# Sequence substitutions in a minibinder against a CDGSH zinc finger protein

The target is the iron-binding zinc finger CDGSH type domain-containing protein.

Target sequence: MSKVREYESEKITVRFDAKRCIHAERCVHGLPQVFDAKSRPWIQPGGAAAEQIAEVIHRCPTGALTYERKDGGPAEPVPDGPPEIRVVSDGPLYVRGSIEVVDHEGRAVDTGPRAALCRCGASKNKPFCDNTHLETGFSDA

Starting binder sequence: QNRIRAGKYDGTAELYLESVRDDFIAKNRITSPRLRAALAVAQRRFLRDFAKSGEALSNGQLRTRFEAAMREVVRAQ

This is the structural model for those sequences.
């Protein structure tokens, strides 16, 4: 099972699953005072308001970043309607919403409300995208 | 973008490689402390070489290359 790392402030816990991160860079560009990939620890949740951190985490396409508010603020919203699956050009499926992924043995795979799923067939972390589609030349053309 | 850039993302690369090593140890049922230590050395060497390379690699590329390096360590024992 994937090791999930926790990073805490008084107001928010941020969780990071490195195996699900595809380096979309939305976090490091959105809040560089909190997300600094060259630092150890690379996430410093005390660097911004918990609401700002939550908003940036929502932009992560893969669910590698999740959070828990400790300040009474809301949990990540999960839309009630059908989940959205966005086909990324030459790449994965970005899924948002309430889904259940069931593997080929009938076991539930916990994805959370944001996931990037392999479309190319060559990921080393199936069902999740690991950017191997870039190596295979996978193309919609 | 969508790649780990050597020298810029070394902290997240280290966390990813550690996860790959843990998976490899579990999959291959490696219990020898000597071999586990050798794999940890291989990870540090791999990360150092990656950091100097100037490359930008996907997680898949990193996994494939690091797993090959770990297989060589196992074979050499």
């Amino acid at each position: 099972m994937s090791k999930v790392r926790e990073y805490e402030s008084e107001k928010i816990t941020v969780r990071f699953d490195a195996k699900r991160c595809i380096h979309a860079e939305r976090c490091v560009h959105g809040l560089p005072q909190v997300f600094d990939a060259k630092s150890r620890p690379w996430i410093q949740p005390g660097g911004a308001a918990a609401e700002q951190i939550a908003e940036v985490i929502h932009r992560c396409p893969t669910g590698a970043l999740t959070y828990e508010r400790k300040d009474g603020g809301p949990a990540e919203p999960v839309p009630d309607g059908p989940p959205e699956i966005r086909v990324v050009s030459d790449g994965p499926l970005y899924v948002r919403g309430s889904i259940e992924v069931v593997d080929h043995e009938g076991r539930a795979v916990d994805t959370g409300p944001r996931a990037a799923l392999c479309r190319c067939g060559a990921s080393k972390n199936k069902p999740f995208c690991d950017n191997t589609h870039l190596e295979t030349g996978f193309s919609d053309a | 973008q969508n790649r780990i850039r050597a020298g810029k993302y070394d902290g997240t690369a280290e966390l990813y490689l550690e996860s790959v090593r843990d998976d490899f140890i579990a999959k291959n049922r490696i219990t020898s402390p000597r071999l586990r230590a050798a794999l940890a050395v291989a990870q540090r060497r791999f990360l150092r070489d990656f950091a100097k390379s100037g490359e930008a690699l996907s997680n898949g590329q990193l996994r494939t290359r690091f797993e090959a390096a770990m297989r060589e360590v196992v074979r050499a024992q």

All structures and outcomes are computed rather than measured, with the effect of each substitution inferred from a prediction of the interface.

1. R63W greatly increases predicted affinity over the starting design. In the binder's third helix, Arg63 rests against target Lys124 but holds its positive charge close to target Lys19. Trp63 lies against both lysines. The gain probably comes from removing the repulsion and offering a broad aromatic surface, which suits the long hydrocarbon stems of lysine side chains. This mutant becomes the reference, the design on which further mutants are built and against which they are compared.

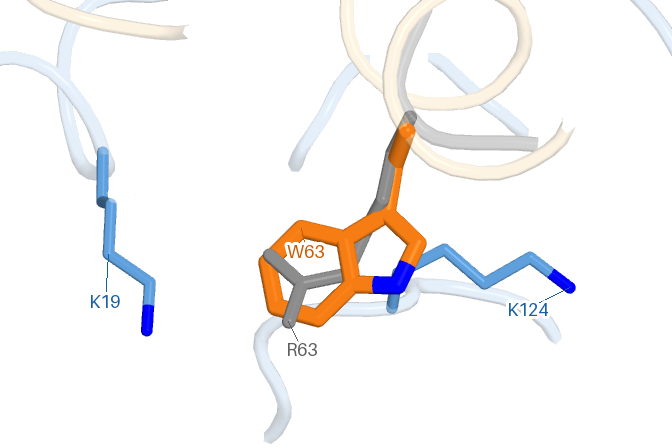
R63W beside target Lys19 and Lys124, with the old side chain in gray, the new one in orange and target residues in blue. Here and below, any dashes link polar atoms that lie close in one sampled model; the discussion ignores those that don't recur across predictions.

2. L15E+D23N is predicted to diminish binding sharply. Both positions lie in the binder's first helix. Leu15 sits against target Arg5 and Phe16; Glu15 keeps these neighbors, adding a salt bridge to Arg5 and a hydrogen bond to target Tyr7. Binder Asp23 forms a salt bridge with target Lys19, which the neutral Asn23 only grazes. Losing this ion pair and placing a charge beside an aromatic ring may both contribute. The reference is unchanged.

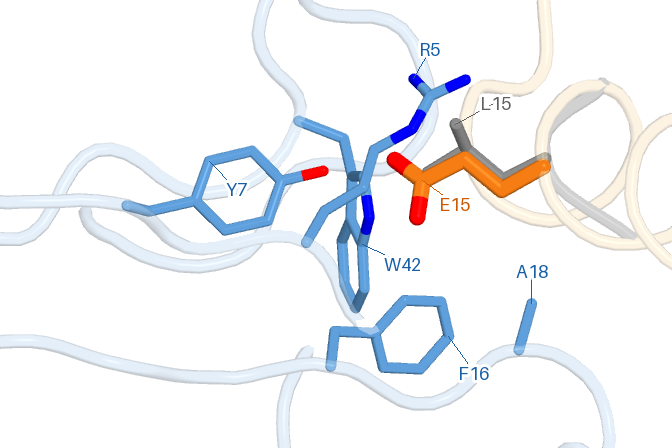
L15E among target Arg5, Tyr7, Phe16, Ala18 and Trp42.

3. With L15D, predicted affinity decreases. Binder Asp15 stays against target Arg5 and Phe16, pairs with the arginine's charge and hydrogen-bonds to target Tyr7 and Trp42. Elsewhere, target His23 gains contacts with binder Tyr9 and Thr12 but loses its hydrogen bond to binder Asn59. The new polar contacts probably fail to repay the cost of stripping water from a carboxylate in a partly hydrophobic site. Leu15 is retained.

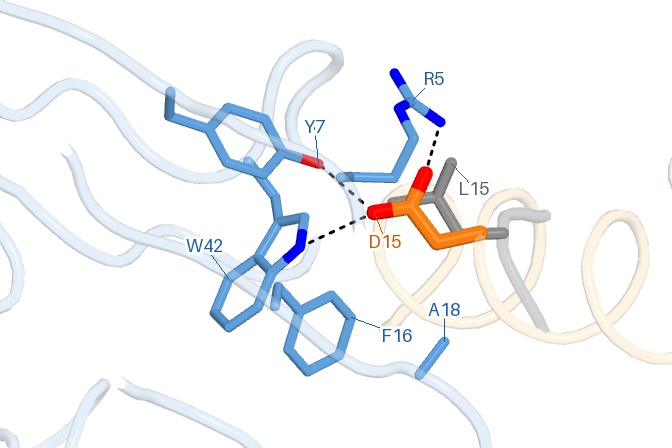
L15D with target Arg5, Tyr7, Phe16 and Trp42.

4. N2L+L15E lowers predicted affinity. In the binder's N-terminal loop, Asn2 hydrogen-bonds to target Ile22, His23 and Asn131, whereas Leu2 keeps only the backbone bond to Asn131. Binder Glu15 bonds to target Tyr7 and Trp42, but the salt bridges from binder Glu14 to target Arg40 and from binder Glu18 to target Lys3 disappear. The substitutions cannot be separated, although the result again suggests that an acid is a poor replacement for Leu15. Neither is kept.

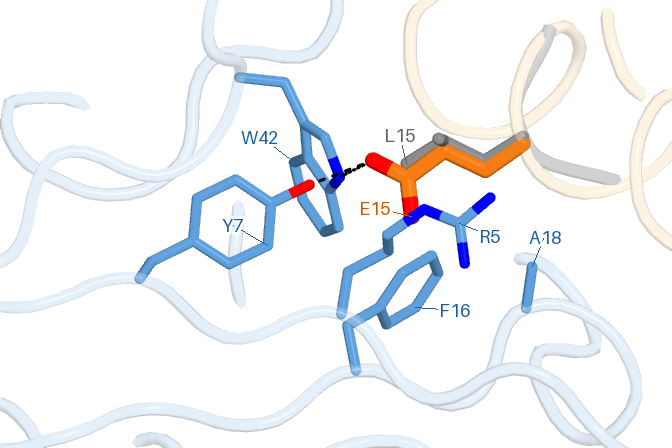
L15E near target Arg5, Tyr7, Phe16 and Trp42.

5. For I4D+Y16F, the model predicts a large decrease in affinity. Binder Ile4 leans on target His23, while Asp4 finds no stable partner. Neighboring binder residues also let go: Asn2 loses backbone bonds to target His23 and Asn131, and Arg3 its salt bridge to target Glu135. In the first helix, Phe16 covers target Ala18 and Lys19 as Tyr16 does. A loosened N-terminal loop is thus the likelier cause, though a role for the missing hydroxyl is not excluded. The reference stands.

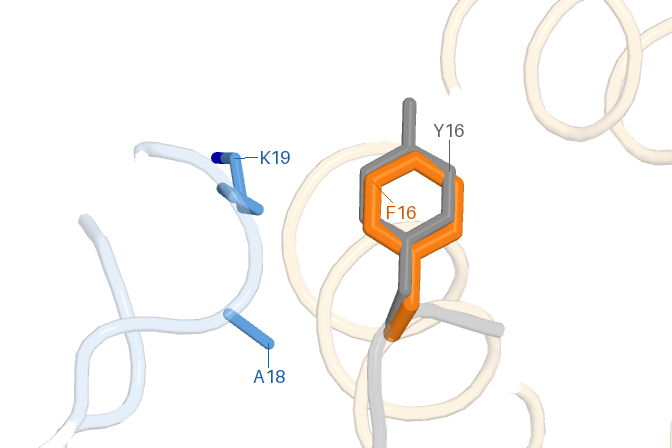
Y16F next to target Ala18 and Lys19.

6. S19I+N59R is predicted to diminish binding severely. In the reference, binder Ser19 touches target Lys19, and Asn59, in the third helix, hydrogen-bonds to target His23 and the backbone of Cys21. The model cannot place the mutant reliably, so its contacts are unknown. Arginine may be too long for the site at position 59, but the isoleucine could also be responsible. Both substitutions are dropped.

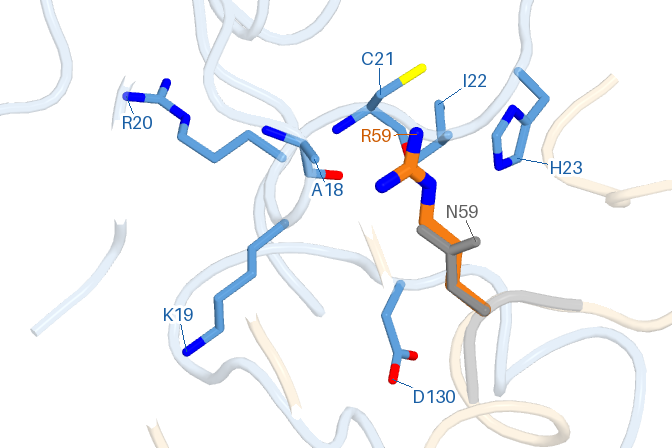
N59R, overlaid on the reference pose, with target Cys21, Ile22, His23 and Asp130.

7. Y9P+Y16R brings a steep fall in predicted affinity. In the reference, binder loop residue Tyr9 contacts and hydrogen-bonds to target Arg40, and binder Tyr16 covers target Ala18 and Lys19. No dependable binding arrangement emerges for the mutant. Proline restricts the loop backbone, and arginine would bring a positive charge toward target Lys19; either could be disruptive. Both tyrosines stay.

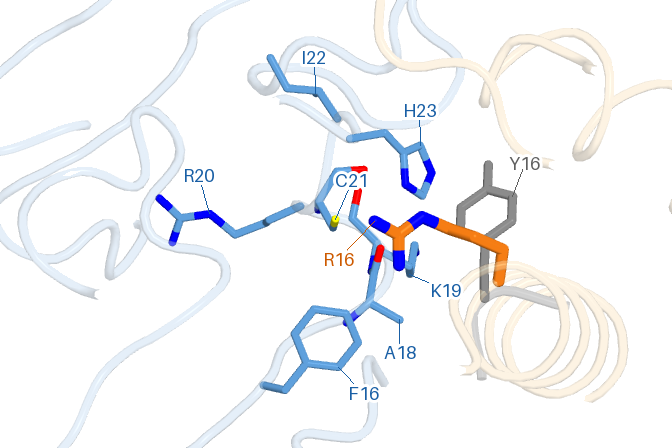
Y16R, superimposed on the reference pose, near target Phe16, Ala18, Lys19 and His23.

8. With Q1K+S58R, predicted affinity decreases substantially. Binder residue 1 only brushes target His23 and Glu25 in either form. Ser58, just before the binder's third helix, touches target Asn131 and hydrogen-bonds to Glu135. Arg58 forms a salt bridge with that glutamate and reaches target Leu134. However, binder Arg3 loses its own bridge to Glu135, and binder Gly60 loses its backbone bond to target Asp130. The bulky arginine may displace existing interactions, although it is not tested alone. The reference is retained.

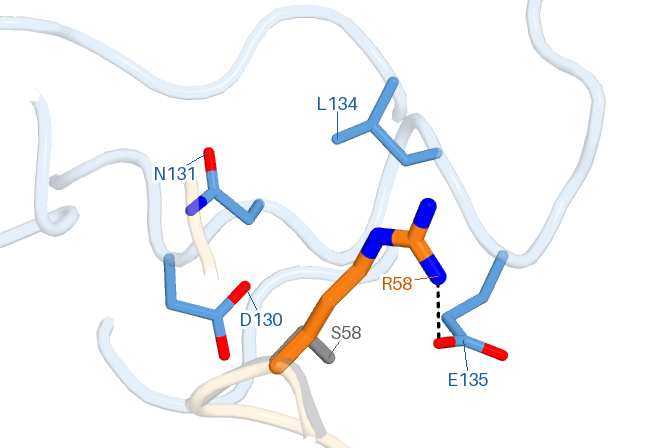
S58R beside target Asp130, Asn131, Leu134 and Glu135.

9. Y9Q+G60F is predicted to diminish binding greatly. The mutant removes the binder's Tyr9 ring from beside target Arg40 and adds a ring at Gly60, whose backbone bonds to that of target Asp130. Its position on the target is too uncertain for contacts to be assigned. Such a close backbone approach may leave no room for phenylalanine, but the loss of tyrosine could also matter. Neither substitution is carried forward.

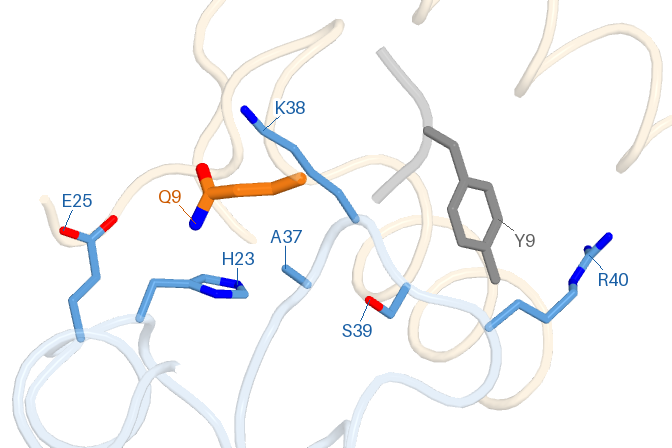
Y9Q, laid onto the reference pose, with target His23, Glu25, Ala37 and Arg40.

10. S19D+N59Q is predicted to boost binding. Binder Asp19 preserves the serine's contact with target Lys19, reaches Lys3 and forms a salt bridge with Arg5, a sensible match for this basic patch. Binder Gln59, slightly longer than asparagine, keeps the hydrogen bonds to target Cys21 and His23, adds one to Asn131 and touches Ile22. Binder Tyr9 and Thr12 also gain contacts with target His23. Either substitution could account for the gain, and the pair enters the new reference.

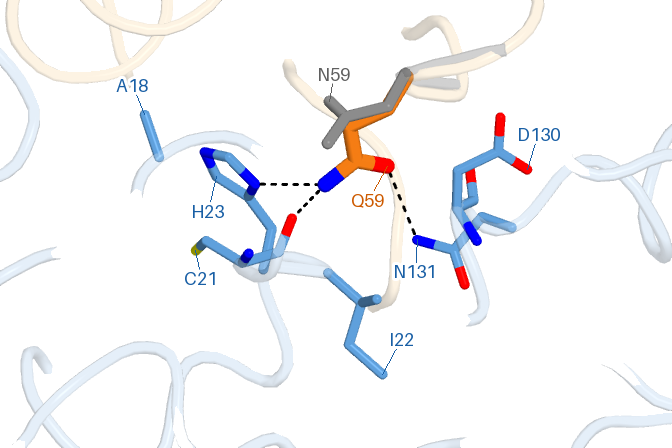
N59Q among target Cys21, Ile22, His23, Asp130 and Asn131.

11. T12P leaves predicted affinity essentially unchanged. Near the start of the binder's first helix, Pro12 keeps the threonine's contacts with target Ala37 and Trp42 but gives up its hydrogen bonds to His23 and the Ala37 backbone. Proline is often tolerated in a helix's first turn, and nonpolar contact may matter more here than those bonds. The reference keeps Thr12.

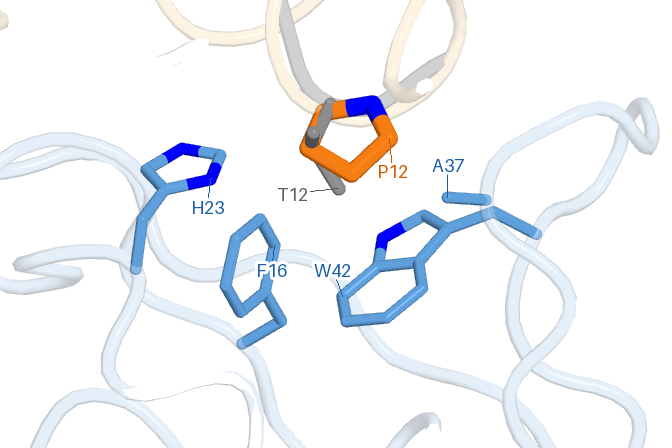
T12P with target Phe16, His23, Ala37 and Trp42.

12. W63D decreases predicted affinity. Binder Asp63 still touches target Lys124 but no longer reaches Lys19, and it forms a salt bridge with neither. Binder Gln59 also loses its contacts with target Ile22 and His23. Together with the first mutant, this suggests that the position benefits from a large surface spanning the lysines, for which an opposite charge is no substitute. Trp63 remains.

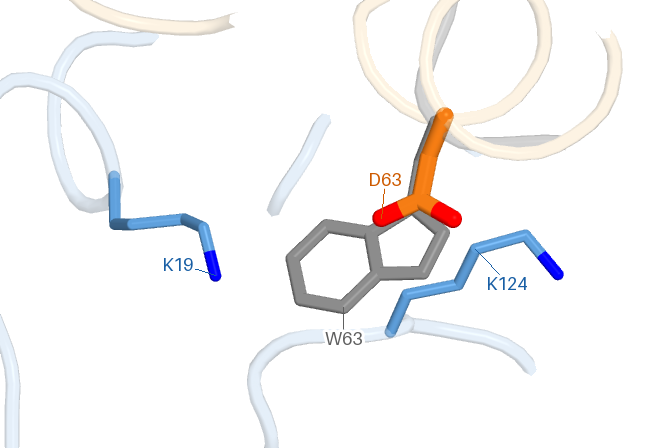
W63D near target Lys19 and Lys124.

13. With K8E+G11Q, predicted affinity increases. Binder loop residue 8 makes only glancing contact with target Ala37 and Lys38 in either form. In the first helix, Gly11 offers just a backbone bond to target Ala37, whereas Gln11 lies along target Arg40, Pro41 and Trp42 and hydrogen-bonds to the Trp42 backbone. Binder Thr12 loses its hold on target His23 and Ala37, while binder Glu67 gains a salt bridge to target Lys124. The glutamine's broader contact is a plausible cause, although reversing the charge near target Lys38 may also help. This mutant becomes the reference.

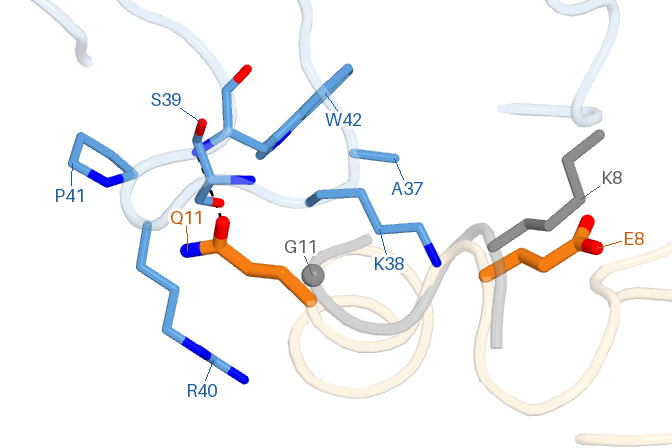
K8E+G11Q alongside target Ala37, Lys38, Arg40, Pro41 and Trp42.

14. Q11P+R48E is predicted to diminish binding. Binder Pro11 touches target Ala37 and Trp42 but lacks the glutamine's hydrogen bond and its reach to Arg40 and Pro41. Binder Tyr9 also shifts from target His23 and Glu25 toward Arg40. Position 48, in the binder's second helix, has no lasting target contact in either form. The contacts therefore point to position 11, without excluding an indirect effect of Glu48. The reference does not change.

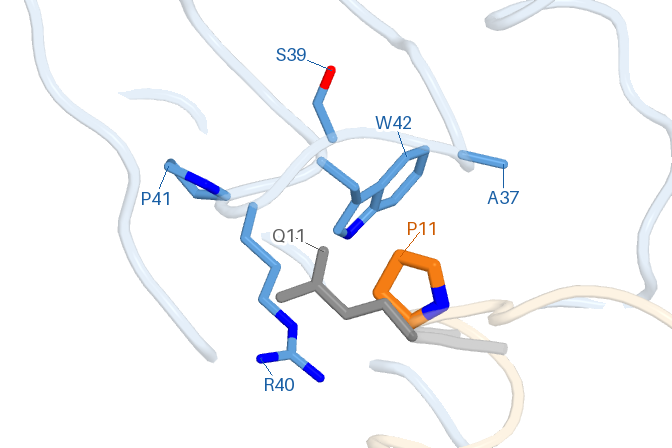
Q11P beside target Ala37, Arg40, Pro41 and Trp42.

15. D19Q+D22G causes a large drop in predicted affinity. In the reference, binder Asp19 pairs with target Arg5, despite lying near target Asp17, and binder Asp22 pairs with target Lys3. The mutant has no reliably modelled placement. Removing both charges probably weakens attraction to the basic patch, and glycine may also destabilize the first helix. Both aspartates are kept.

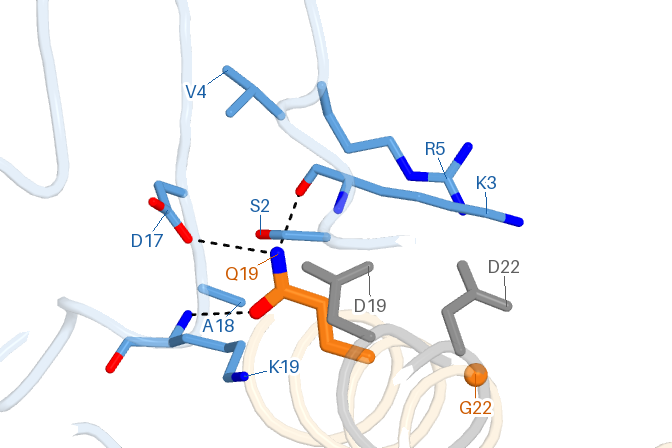
D19Q+D22G with target Lys3, Arg5, Asp17 and Lys19.

16. Y9F+E14K has no appreciable effect on predicted affinity. Binder Phe9 remains against target His23 and Ala37 and touches Glu25, though it cannot make the tyrosine's hydrogen bond to that residue. Binder Lys14 loses the glutamate's salt bridge to target Arg40 and finds no replacement. Unless the substitutions offset each other, neither polar interaction appears essential. The reference is retained.

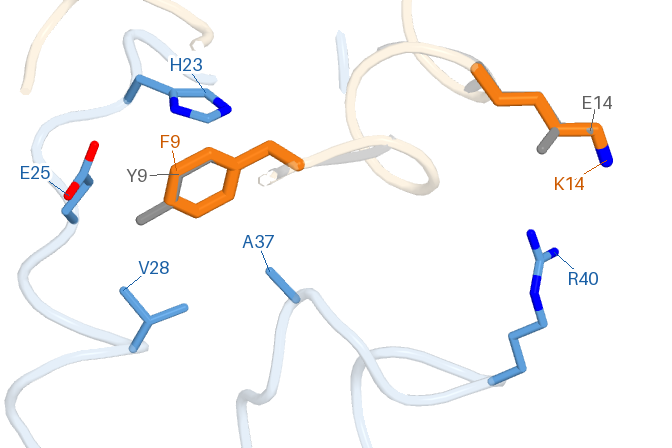
Y9F+E14K near target His23, Glu25, Val28, Ala37 and Arg40.

The best design is mutant 13, which carries K8E+G11Q+S19D+N59Q+W63 from the accepted steps, Trp63 coming from R63W. Its interface is modelled with confidence, and its predicted affinity is far above that of the starting design.

Final binder sequence: QNRIRAGEYDQTAELYLEDVRDDFIAKNRITSPRLRAALAVAQRRFLRDFAKSGEALSQGQLWTRFEAAMREVVRAQ

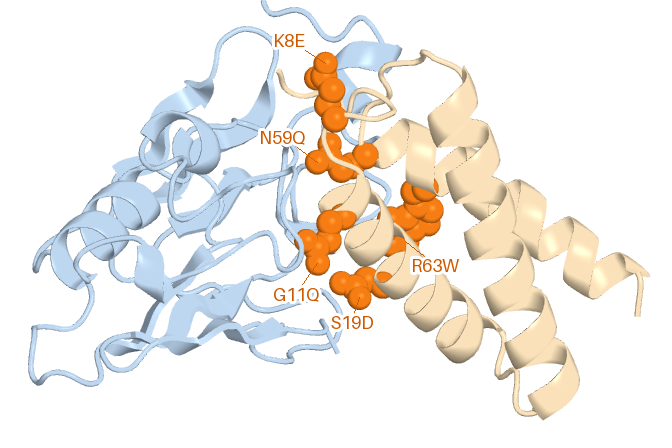
The final complex, with the target in pale blue, the binder in pale orange and side chains that differ from the start as orange spheres.

The predictions favor a binder that combines nonpolar contact with well-placed acids. The clearest preferences, supported by single substitutions, are tryptophan at binder position 63, across target Lys19 and Lys124, and leucine at position 15, against target Arg5 and Phe16. Aspartate is less favorable at both.

The remaining preferences rest on paired substitutions and modelled contacts. Acids at binder positions 18, 19, 22 and 23 complement target Lys3, Arg5 and Lys19. Glutamine suits position 11, along target Arg40 to Trp42, and position 59, between target Cys21 and Asn131. Aromatic rings fit positions 9 and 16, while binder Asn2 and Ile4 hold the N-terminal loop against target His23. Small residues at binder positions 58 and 60 appear to allow a close approach to target Asp130 and Glu135.

The predictions argue against positive charge near target Lys19, bulk at binder positions 58 and 60, and neutralizing the binder's cluster of aspartates. They also caution against trading a good nonpolar contact for a salt bridge, since a mutant can gain polar contacts and still lose predicted affinity.